Biochemist: The target is a CPCC family cysteine-rich protein from Enterobacterales: MVIFFYIILKVILWVSNPKMVHQERCLNQLTRWTTGMINNLYPCPCCGKLVFESLGEHDICRNCNWEDDPFQYKNPDRKGGANRMSLNEAREAYQQDKAVI

The starting antibody Fv, numbered sequentially along each chain, is: VH: QVQLQQSGAELMKPGASVKISCKSTGYTFTIYAIEWIKQRPGHGLEWIGEIDPGNGETNYNEKFKGKATFTADTSSNTAYMQLSSLTFEDSAVYYCARKLSRNEGDLPAYWGQGTSVTVSS VL: DIVMTQSPSSLSASLGGRVTITCKASQDLDLRLGWYQHRPGKGPRLLIHYAEFLLPGIPSRFSGGGSGRDYSFNISNLEPEDIATYYCLQYYGPATFGGGTKLEIK

Predicted structure:
């Protein structure tokens, strides 16, 4: 509730100031993210890309190669689930442009 | 949704061979291993082995080497198990199952409905 | 081969009750243990993996626990649909199943 109101207020303030091109880029990203959620696409836990039609089904992210293992999601420091890396290790590897395995 | 559909029941004579099919739908067939499990009346469940449909690699329980042979046809998304030199002890329900994850050390998660094989004179 | 000793082999319980099934392994499994529900005429249903982690969509009245060689499985608030045979499976090495537990509701 409070977060939803805060987001709406920021969008209203942002739209009211045409000189804030950087905030327009952030609004466009938020709009793409919310459109993905409306269309039942969910973010990959590793890279954040909206790729999954449902969570916890062991689908493999086409962007970063993370397999969506709900055990590793709930236990982000655990190795040896569906993925060799833990979720935390995979997030770090992705940020460094290294392979997620 | 992941589904594994197995071929129908088989009535066989001792010494014959039988081939059981397992057709997969709802996922990319080549990513996950297919396992085979035997259920004999009064003996519970017994793992026979597995096949990686992506590269054709197999891993057999030592008890079933020479008895069971796995193949996979990626054009039809179908895995097969052949049982050779059938005996009365091969009478069982046989299941195929997909591993939970692409990790080859993971457990079977999505199971077929089972195929009954009866060996009788 | 890792031997799985499951007990009891059968049990009977009342609707709304609670049951416990145990599996003991011949060696440490490092939590590589799963629990399956098997109704006749259907394939087994995976309920729990990694000893205690419920699969998505499995009711929270199912639970698992334990470590090392000793593992347990519980069903609380028993419902008629829980009539089944239950199996543990170790996947630390080549898969082996417990002997099964037939649950009846009286």

Structural biologist: All the structures and binding effects we discuss are computed, not measured.

Biochemist: What does light-chain L55A do?

Structural biologist: It ranks higher and becomes the current lead. Neither side chain at this CDR-L2 position holds a steady target contact, so the effect seems indirect. Light-chain D30 gains a salt bridge to target R78 and light-chain P56 packs against target E57, while heavy-chain contacts with target H58, I60 and E67 loosen. Perhaps the smaller residue lets the loop settle differently.

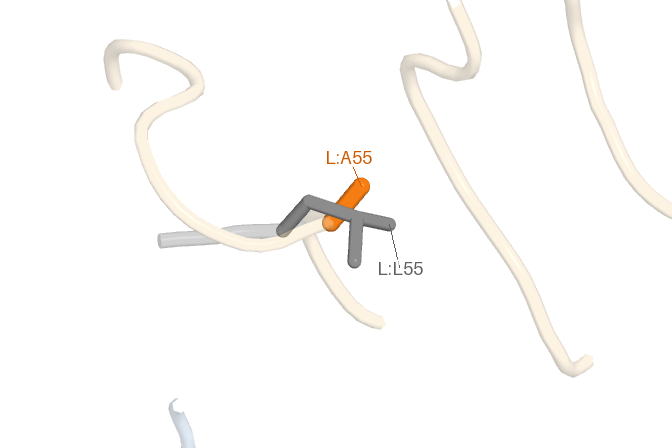
Light-chain L55A, with the old side chain gray and the new one orange; target residues, blue in close-ups, are too distant to appear. In every panel, a dashed line is a polar contact in that particular model; the discussion ignores those that don't recur across predictions.

Biochemist: And heavy-chain T30K+D106R with light-chain A95P?

Structural biologist: The modelled interaction gets weaker. None of these positions steadily touches the target before or after, and the CDR-H3 loop actually adds contacts with target G81, N83 and R84. The contacts don't explain the loss.

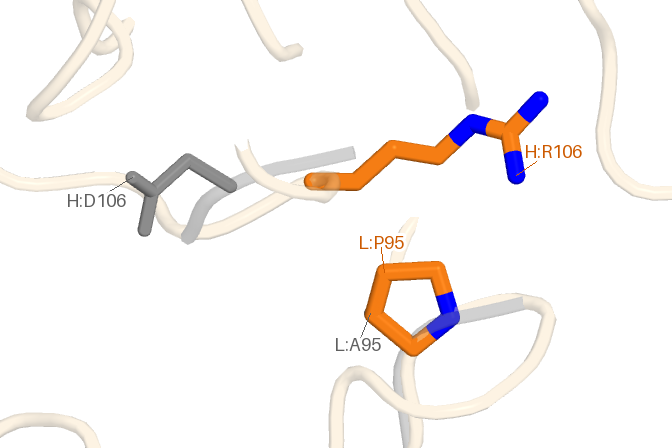
Heavy-chain D106R and light-chain A95P, with no target residue near enough to draw.

Biochemist: What about light-chain R32N+Y50D+F53R?

Structural biologist: A large predicted loss, with no reliable pose. In the lead, light-chain R32 sits near the like-charged target R78, Y50 packs on target F71 and hydrogen-bonds to the G80 backbone, and F53 covers target P70, F71 and K74. Putting charges in place of aromatic rings plausibly spoils this largely nonpolar patch, though the substitutions can't be separated.

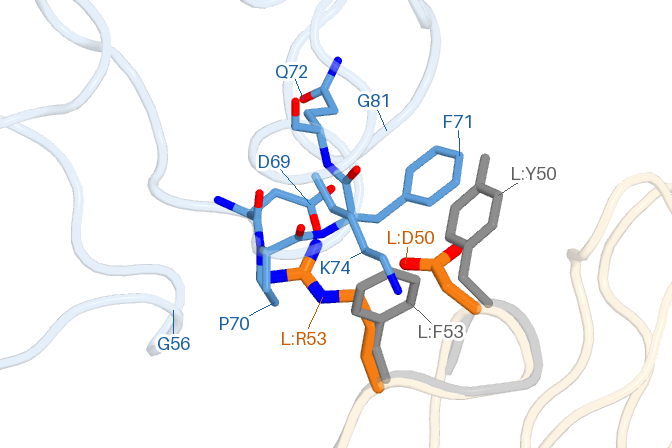
Light-chain F53R+Y50D overlaid on the lead's pose, near target P70, F71, K74 and G81.

Biochemist: How does heavy-chain Y32W+K99R+S101G fare?

Structural biologist: It ranks higher, and all three carry forward. In CDR-H1, tyrosine only grazed target I60, whereas the larger tryptophan packs against it. Position 99 makes no steady contact either way. Glycine gives up serine's packing on target A82, but its CDR-H3 neighbours gain: R102 packs on target E67, and N103 adds a backbone hydrogen bond to target A82 and packing on N83. This design alone can't apportion the credit.

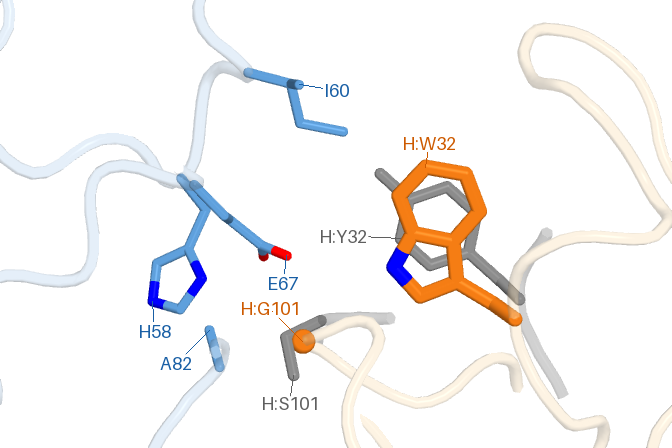
Heavy-chain S101G+Y32W beside target H58, I60, E67 and A82.

Biochemist: Suppose we take heavy-chain G101S+N103D with light-chain F53H?

Structural biologist: That ranks far lower, and no dependable pose emerges. Heavy-chain N103 was hydrogen-bonding to the target backbone at G81 and A82 and packing along A82 to R84. Aspartate lacks its side-chain donor, serine may crowd the loop, and histidine offers a smaller, more polar ring than light-chain F53. Any of these could contribute.

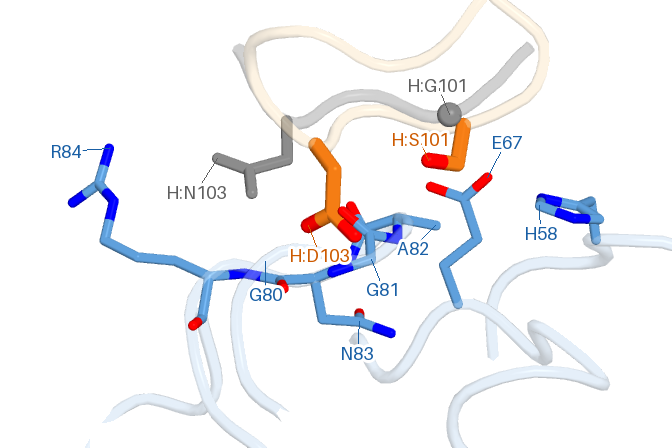
Heavy-chain N103D+G101S overlaid on the lead's pose, beside target H58, E67 and G80 to R84.

Biochemist: And heavy-chain G101H alone?

Structural biologist: The predicted loss is large, and the pose becomes uncertain. Glycine lies just within reach of target H58, E67 and A82. A ring may not fit there, or the loop may need glycine's backbone freedom.

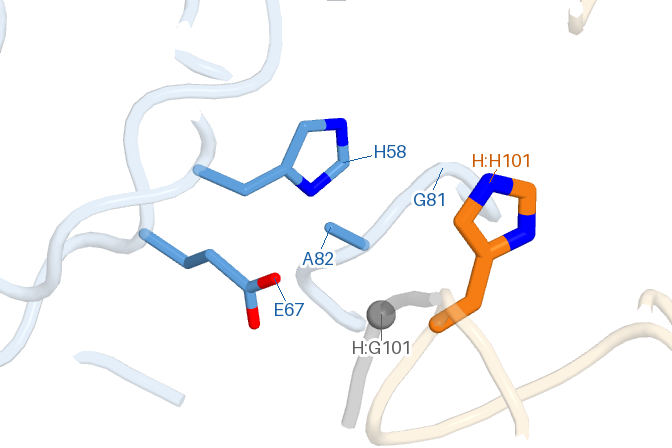
Heavy-chain G101H overlaid on the lead's pose, among target H58, E67, G81 and A82.

Biochemist: What comes of heavy-chain N103L with light-chain L31S+Y50L?

Structural biologist: It falls far below the current lead, without a trustworthy pose. Light-chain L31 only brushed target F71 and R78. The other positions were hydrogen-bonding to the target backbone at G80 and G81, which leucine side chains cannot do, so I suspect those more.

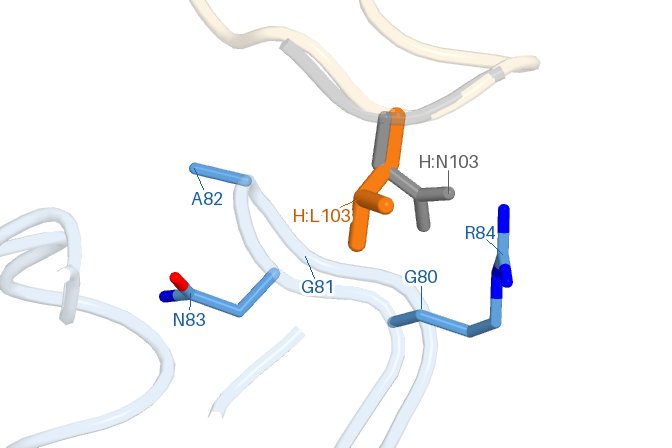
Heavy-chain N103L overlaid on the lead's pose, against target G80 to R84.

Biochemist: How about light-chain P56Y?

Structural biologist: The modelled interaction gets much weaker. Tyrosine keeps proline's packing on target E57 and adds a hydrogen bond, and CDR-H1 gains contacts too. However, light-chain H49 leaves target P70, light-chain E52 loses its salt bridge to target K74, and heavy-chain N103 comes off target N83. Proline's rigid ring may hold CDR-L2 in a shape that suits the wider interface.

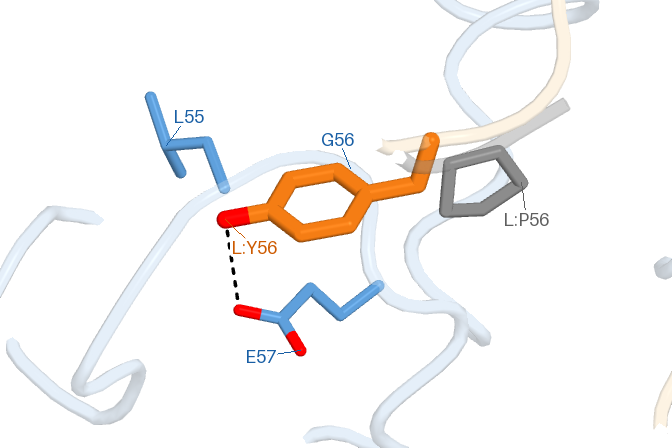
Light-chain P56Y beside target L55, G56 and E57.

Biochemist: What happens with heavy-chain N103G?

Structural biologist: It ranks far lower. The backbone hydrogen bond to target A82 survives, but the bond to G81 and the packing along A82 to R84 disappear. A new hydrogen bond from heavy-chain R102 to target N83 doesn't compensate, so the asparagine side chain itself appears important.

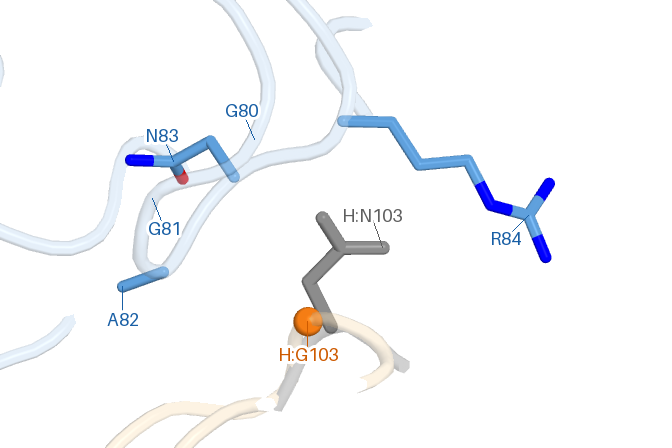
Heavy-chain N103G alongside target G80 to R84.

Biochemist: And heavy-chain R102S with light-chain Y50M+F53L?

Structural biologist: Another large predicted loss, with no convincing pose. Heavy-chain R102 was packing on target I60 and E67, hydrogen-bonding to N65 and forming a salt bridge with E67. Serine has neither that reach nor that charge. The aromatic rings against target F71 also go, so the blame can't be assigned.

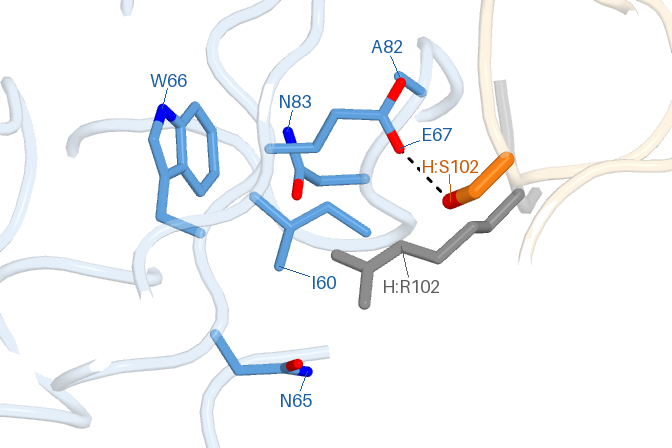
Heavy-chain R102S near target I60, N65, E67 and N83.

Biochemist: Where does heavy-chain L100F with light-chain D30G+F53M land?

Structural biologist: Far lower, and its placement is unreliable. It alters heavy-chain L100's packing on target H58, removes the light-chain salt bridge to target R78, and swaps the flat ring over target P70, F71 and K74 for a flexible chain. Staying hydrophobic at positions 100 and 53 isn't enough in this combination.

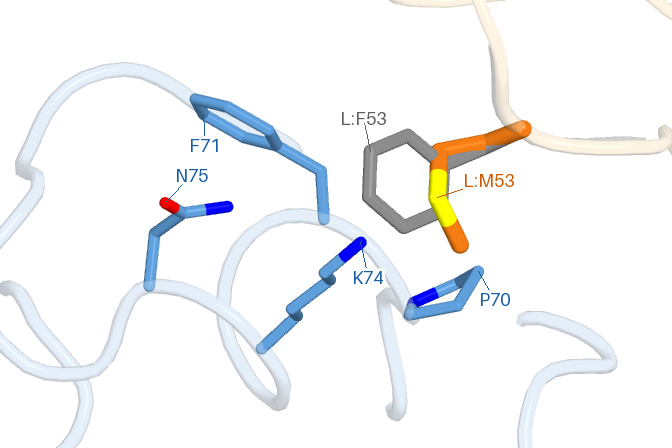
Light-chain F53M overlaid on the lead's pose, facing target P70, F71, K74 and N75.

Biochemist: What if heavy-chain G101S is made by itself?

Structural biologist: The modelled interaction weakens sharply. Serine packs on target A82 again, but its neighbours lose just what they gained when glycine arrived: R102's packing on target E67, and N103's hold on target A82's backbone and on N83. Taken with histidine, this suggests that having no side chain here lets the loop seat closely.

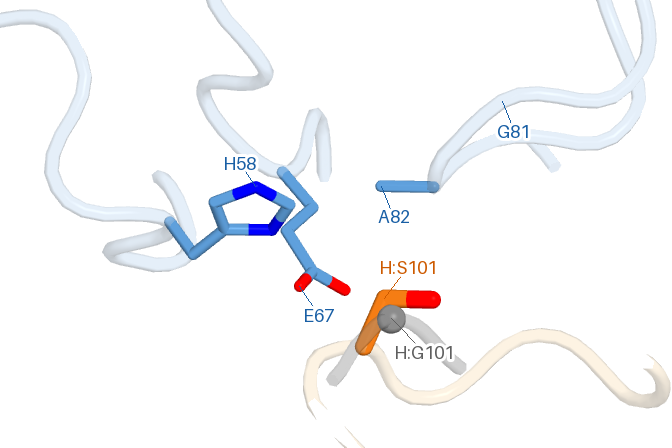
Heavy-chain G101S among target H58, E67, G81 and A82.

Biochemist: And heavy-chain W32H?

Structural biologist: It ranks lower. Histidine only skims target I60 and E67, where tryptophan packed on I60. Heavy-chain R102 also shifts toward target N65 and N83, losing its packing on I60 and E67 and its salt bridge. The big ring probably both covers I60 and helps position that arginine.

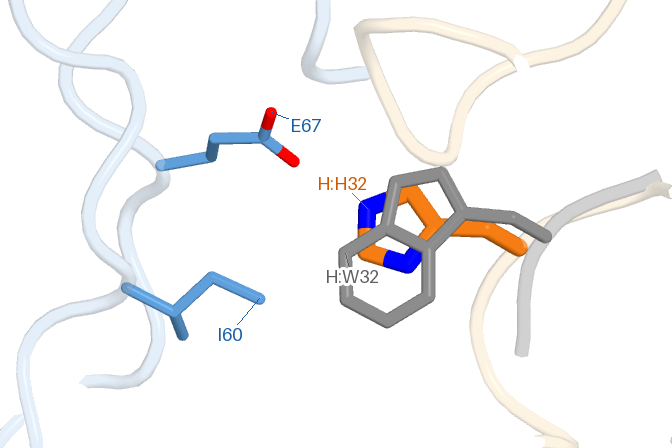
Heavy-chain W32H beside target I60 and E67.

Biochemist: What does light-chain A55L give in this background?

Structural biologist: A predicted loss. Again neither residue steadily touches the target. CDR-H1 gains contacts, but light-chain H49, E52 and G57 let go of target P70, K74 and E57, respectively. Alanine is favored in both directions of the swap, which fits an effect on how the light chain sits.

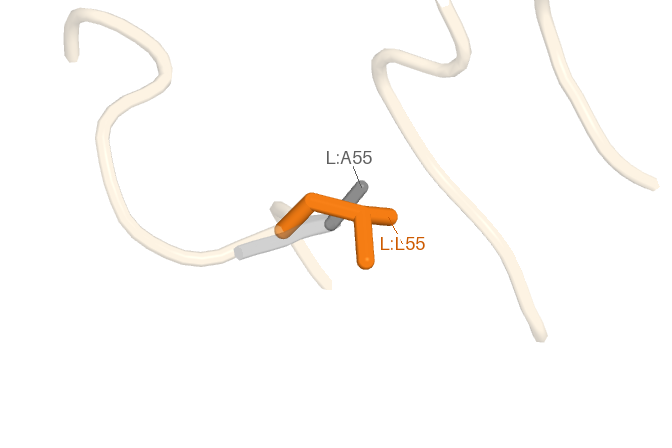
Light-chain A55L, with no target residue within drawing range.

Biochemist: How does light-chain Y50L do alone?

Structural biologist: It ranks far below the current lead. Leucine still packs on target F71 but cannot hydrogen-bond to the G80 backbone. Packing of heavy-chain N103 on target R84 and light-chain H49 on target P70 goes too. Hydrophobic contact alone seems insufficient here.

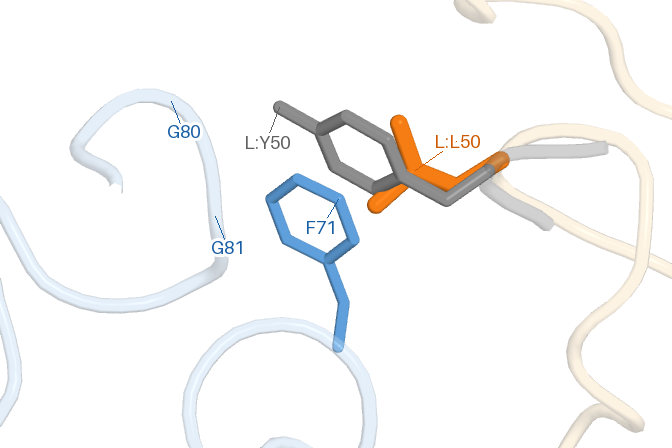
Light-chain Y50L near target F71, G80 and G81.

Biochemist: And light-chain E52V?

Structural biologist: The modelled interaction gets weaker. Glutamate formed a salt bridge with target K74, and valine makes no steady contact. With no other contact changing, the lost charge pair is the likely cause.

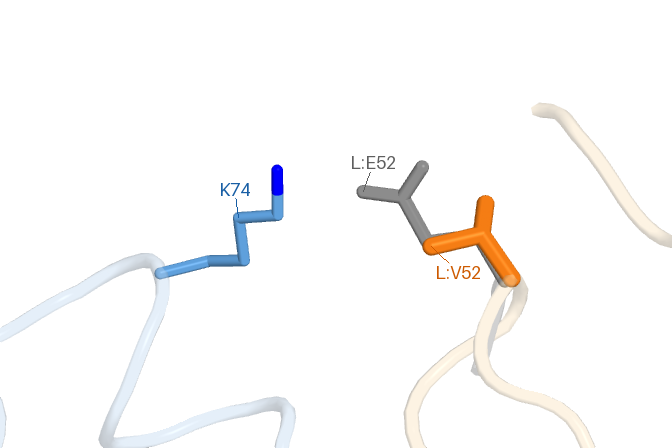
Light-chain E52V opposite target K74.

Biochemist: What about light-chain Y50R?

Structural biologist: A predicted gain, making this the current lead. Like tyrosine, arginine packs on target F71 and hydrogen-bonds to the G80 backbone. The position therefore seems to need length and a donor more than an aromatic ring. Arginine also brings a like charge near target R78, and the contacts don't explain why it outranks tyrosine.

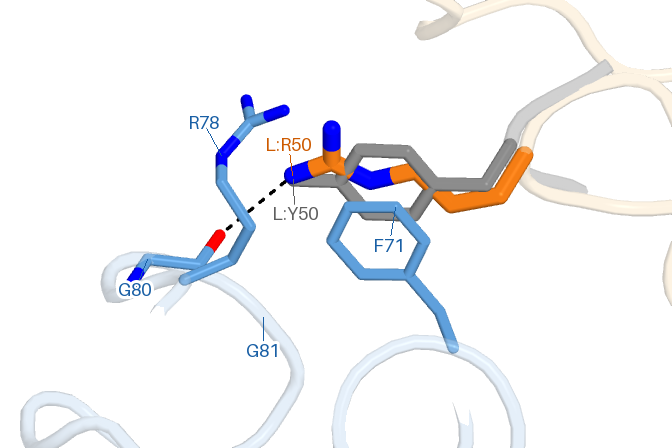
Light-chain Y50R beside target F71, R78, G80 and G81.

Biochemist: And light-chain L31H?

Structural biologist: It ranks about the same, so the lead stays. Leucine only grazed target F71 and histidine makes no steady contact, although heavy-chain R102 picks up a hydrogen bond to target N83. This looks like a peripheral position.

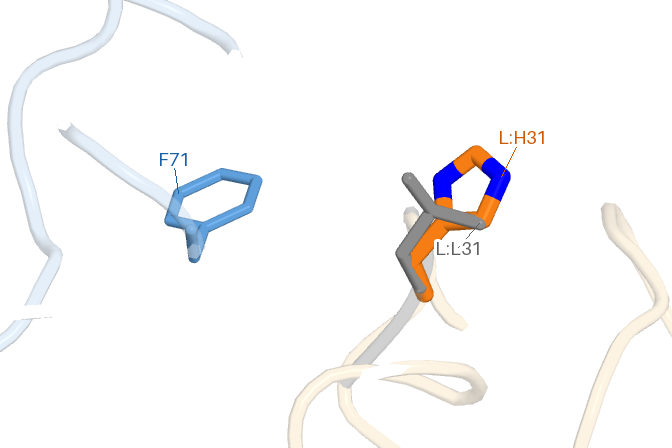
Light-chain L31H near target F71.

Biochemist: Which design is best overall?

Structural biologist: The one with heavy-chain Y32W+K99R+S101G and light-chain Y50R+L55A. It ranks far higher than the start, and its interface is predicted with confidence. Its sequence is: VH: QVQLQQSGAELMKPGASVKISCKSTGYTFTIWAIEWIKQRPGHGLEWIGEIDPGNGETNYNEKFKGKATFTADTSSNTAYMQLSSLTFEDSAVYYCARRLGRNEGDLPAYWGQGTSVTVSS VL: DIVMTQSPSSLSASLGGRVTITCKASQDLDLRLGWYQHRPGKGPRLLIHRAEFLAPGIPSRFSGGGSGRDYSFNISNLEPEDIATYYCLQYYGPATFGGGTKLEIK

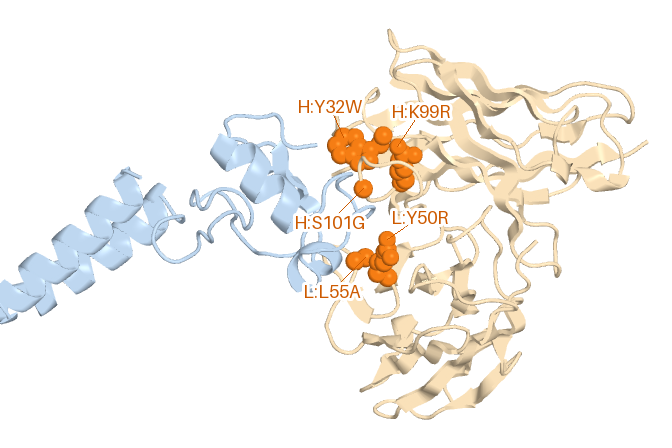
The whole final complex, with the target pale blue, the binder pale orange and side chains that differ from the start as orange spheres.

Biochemist: So what does this target want from a binder?

Structural biologist: On the heavy chain, the predictions favor a large ring at 32 against target I60, glycine at 101, and asparagine at 103 along target G81 to R84. R102, reaching target N65 and E67, and L100, on target H58, also carry the interface, though neither is changed in isolation.

On the light chain, they favor a long hydrogen-bond donor at 50 spanning target F71 and G80, an acid at 52 for target K74, a small residue at 55 and proline at 56. F53 on target P70, F71 and K74, and D30 paired with target R78, look worth keeping, though that evidence comes from combined substitutions.

They disfavor adding a side chain at heavy-chain 101, shrinking heavy-chain 32, and removing the donors that reach the target's backbone at G80 and G81. A new local contact can come with a predicted loss when neighbouring residues lose theirs.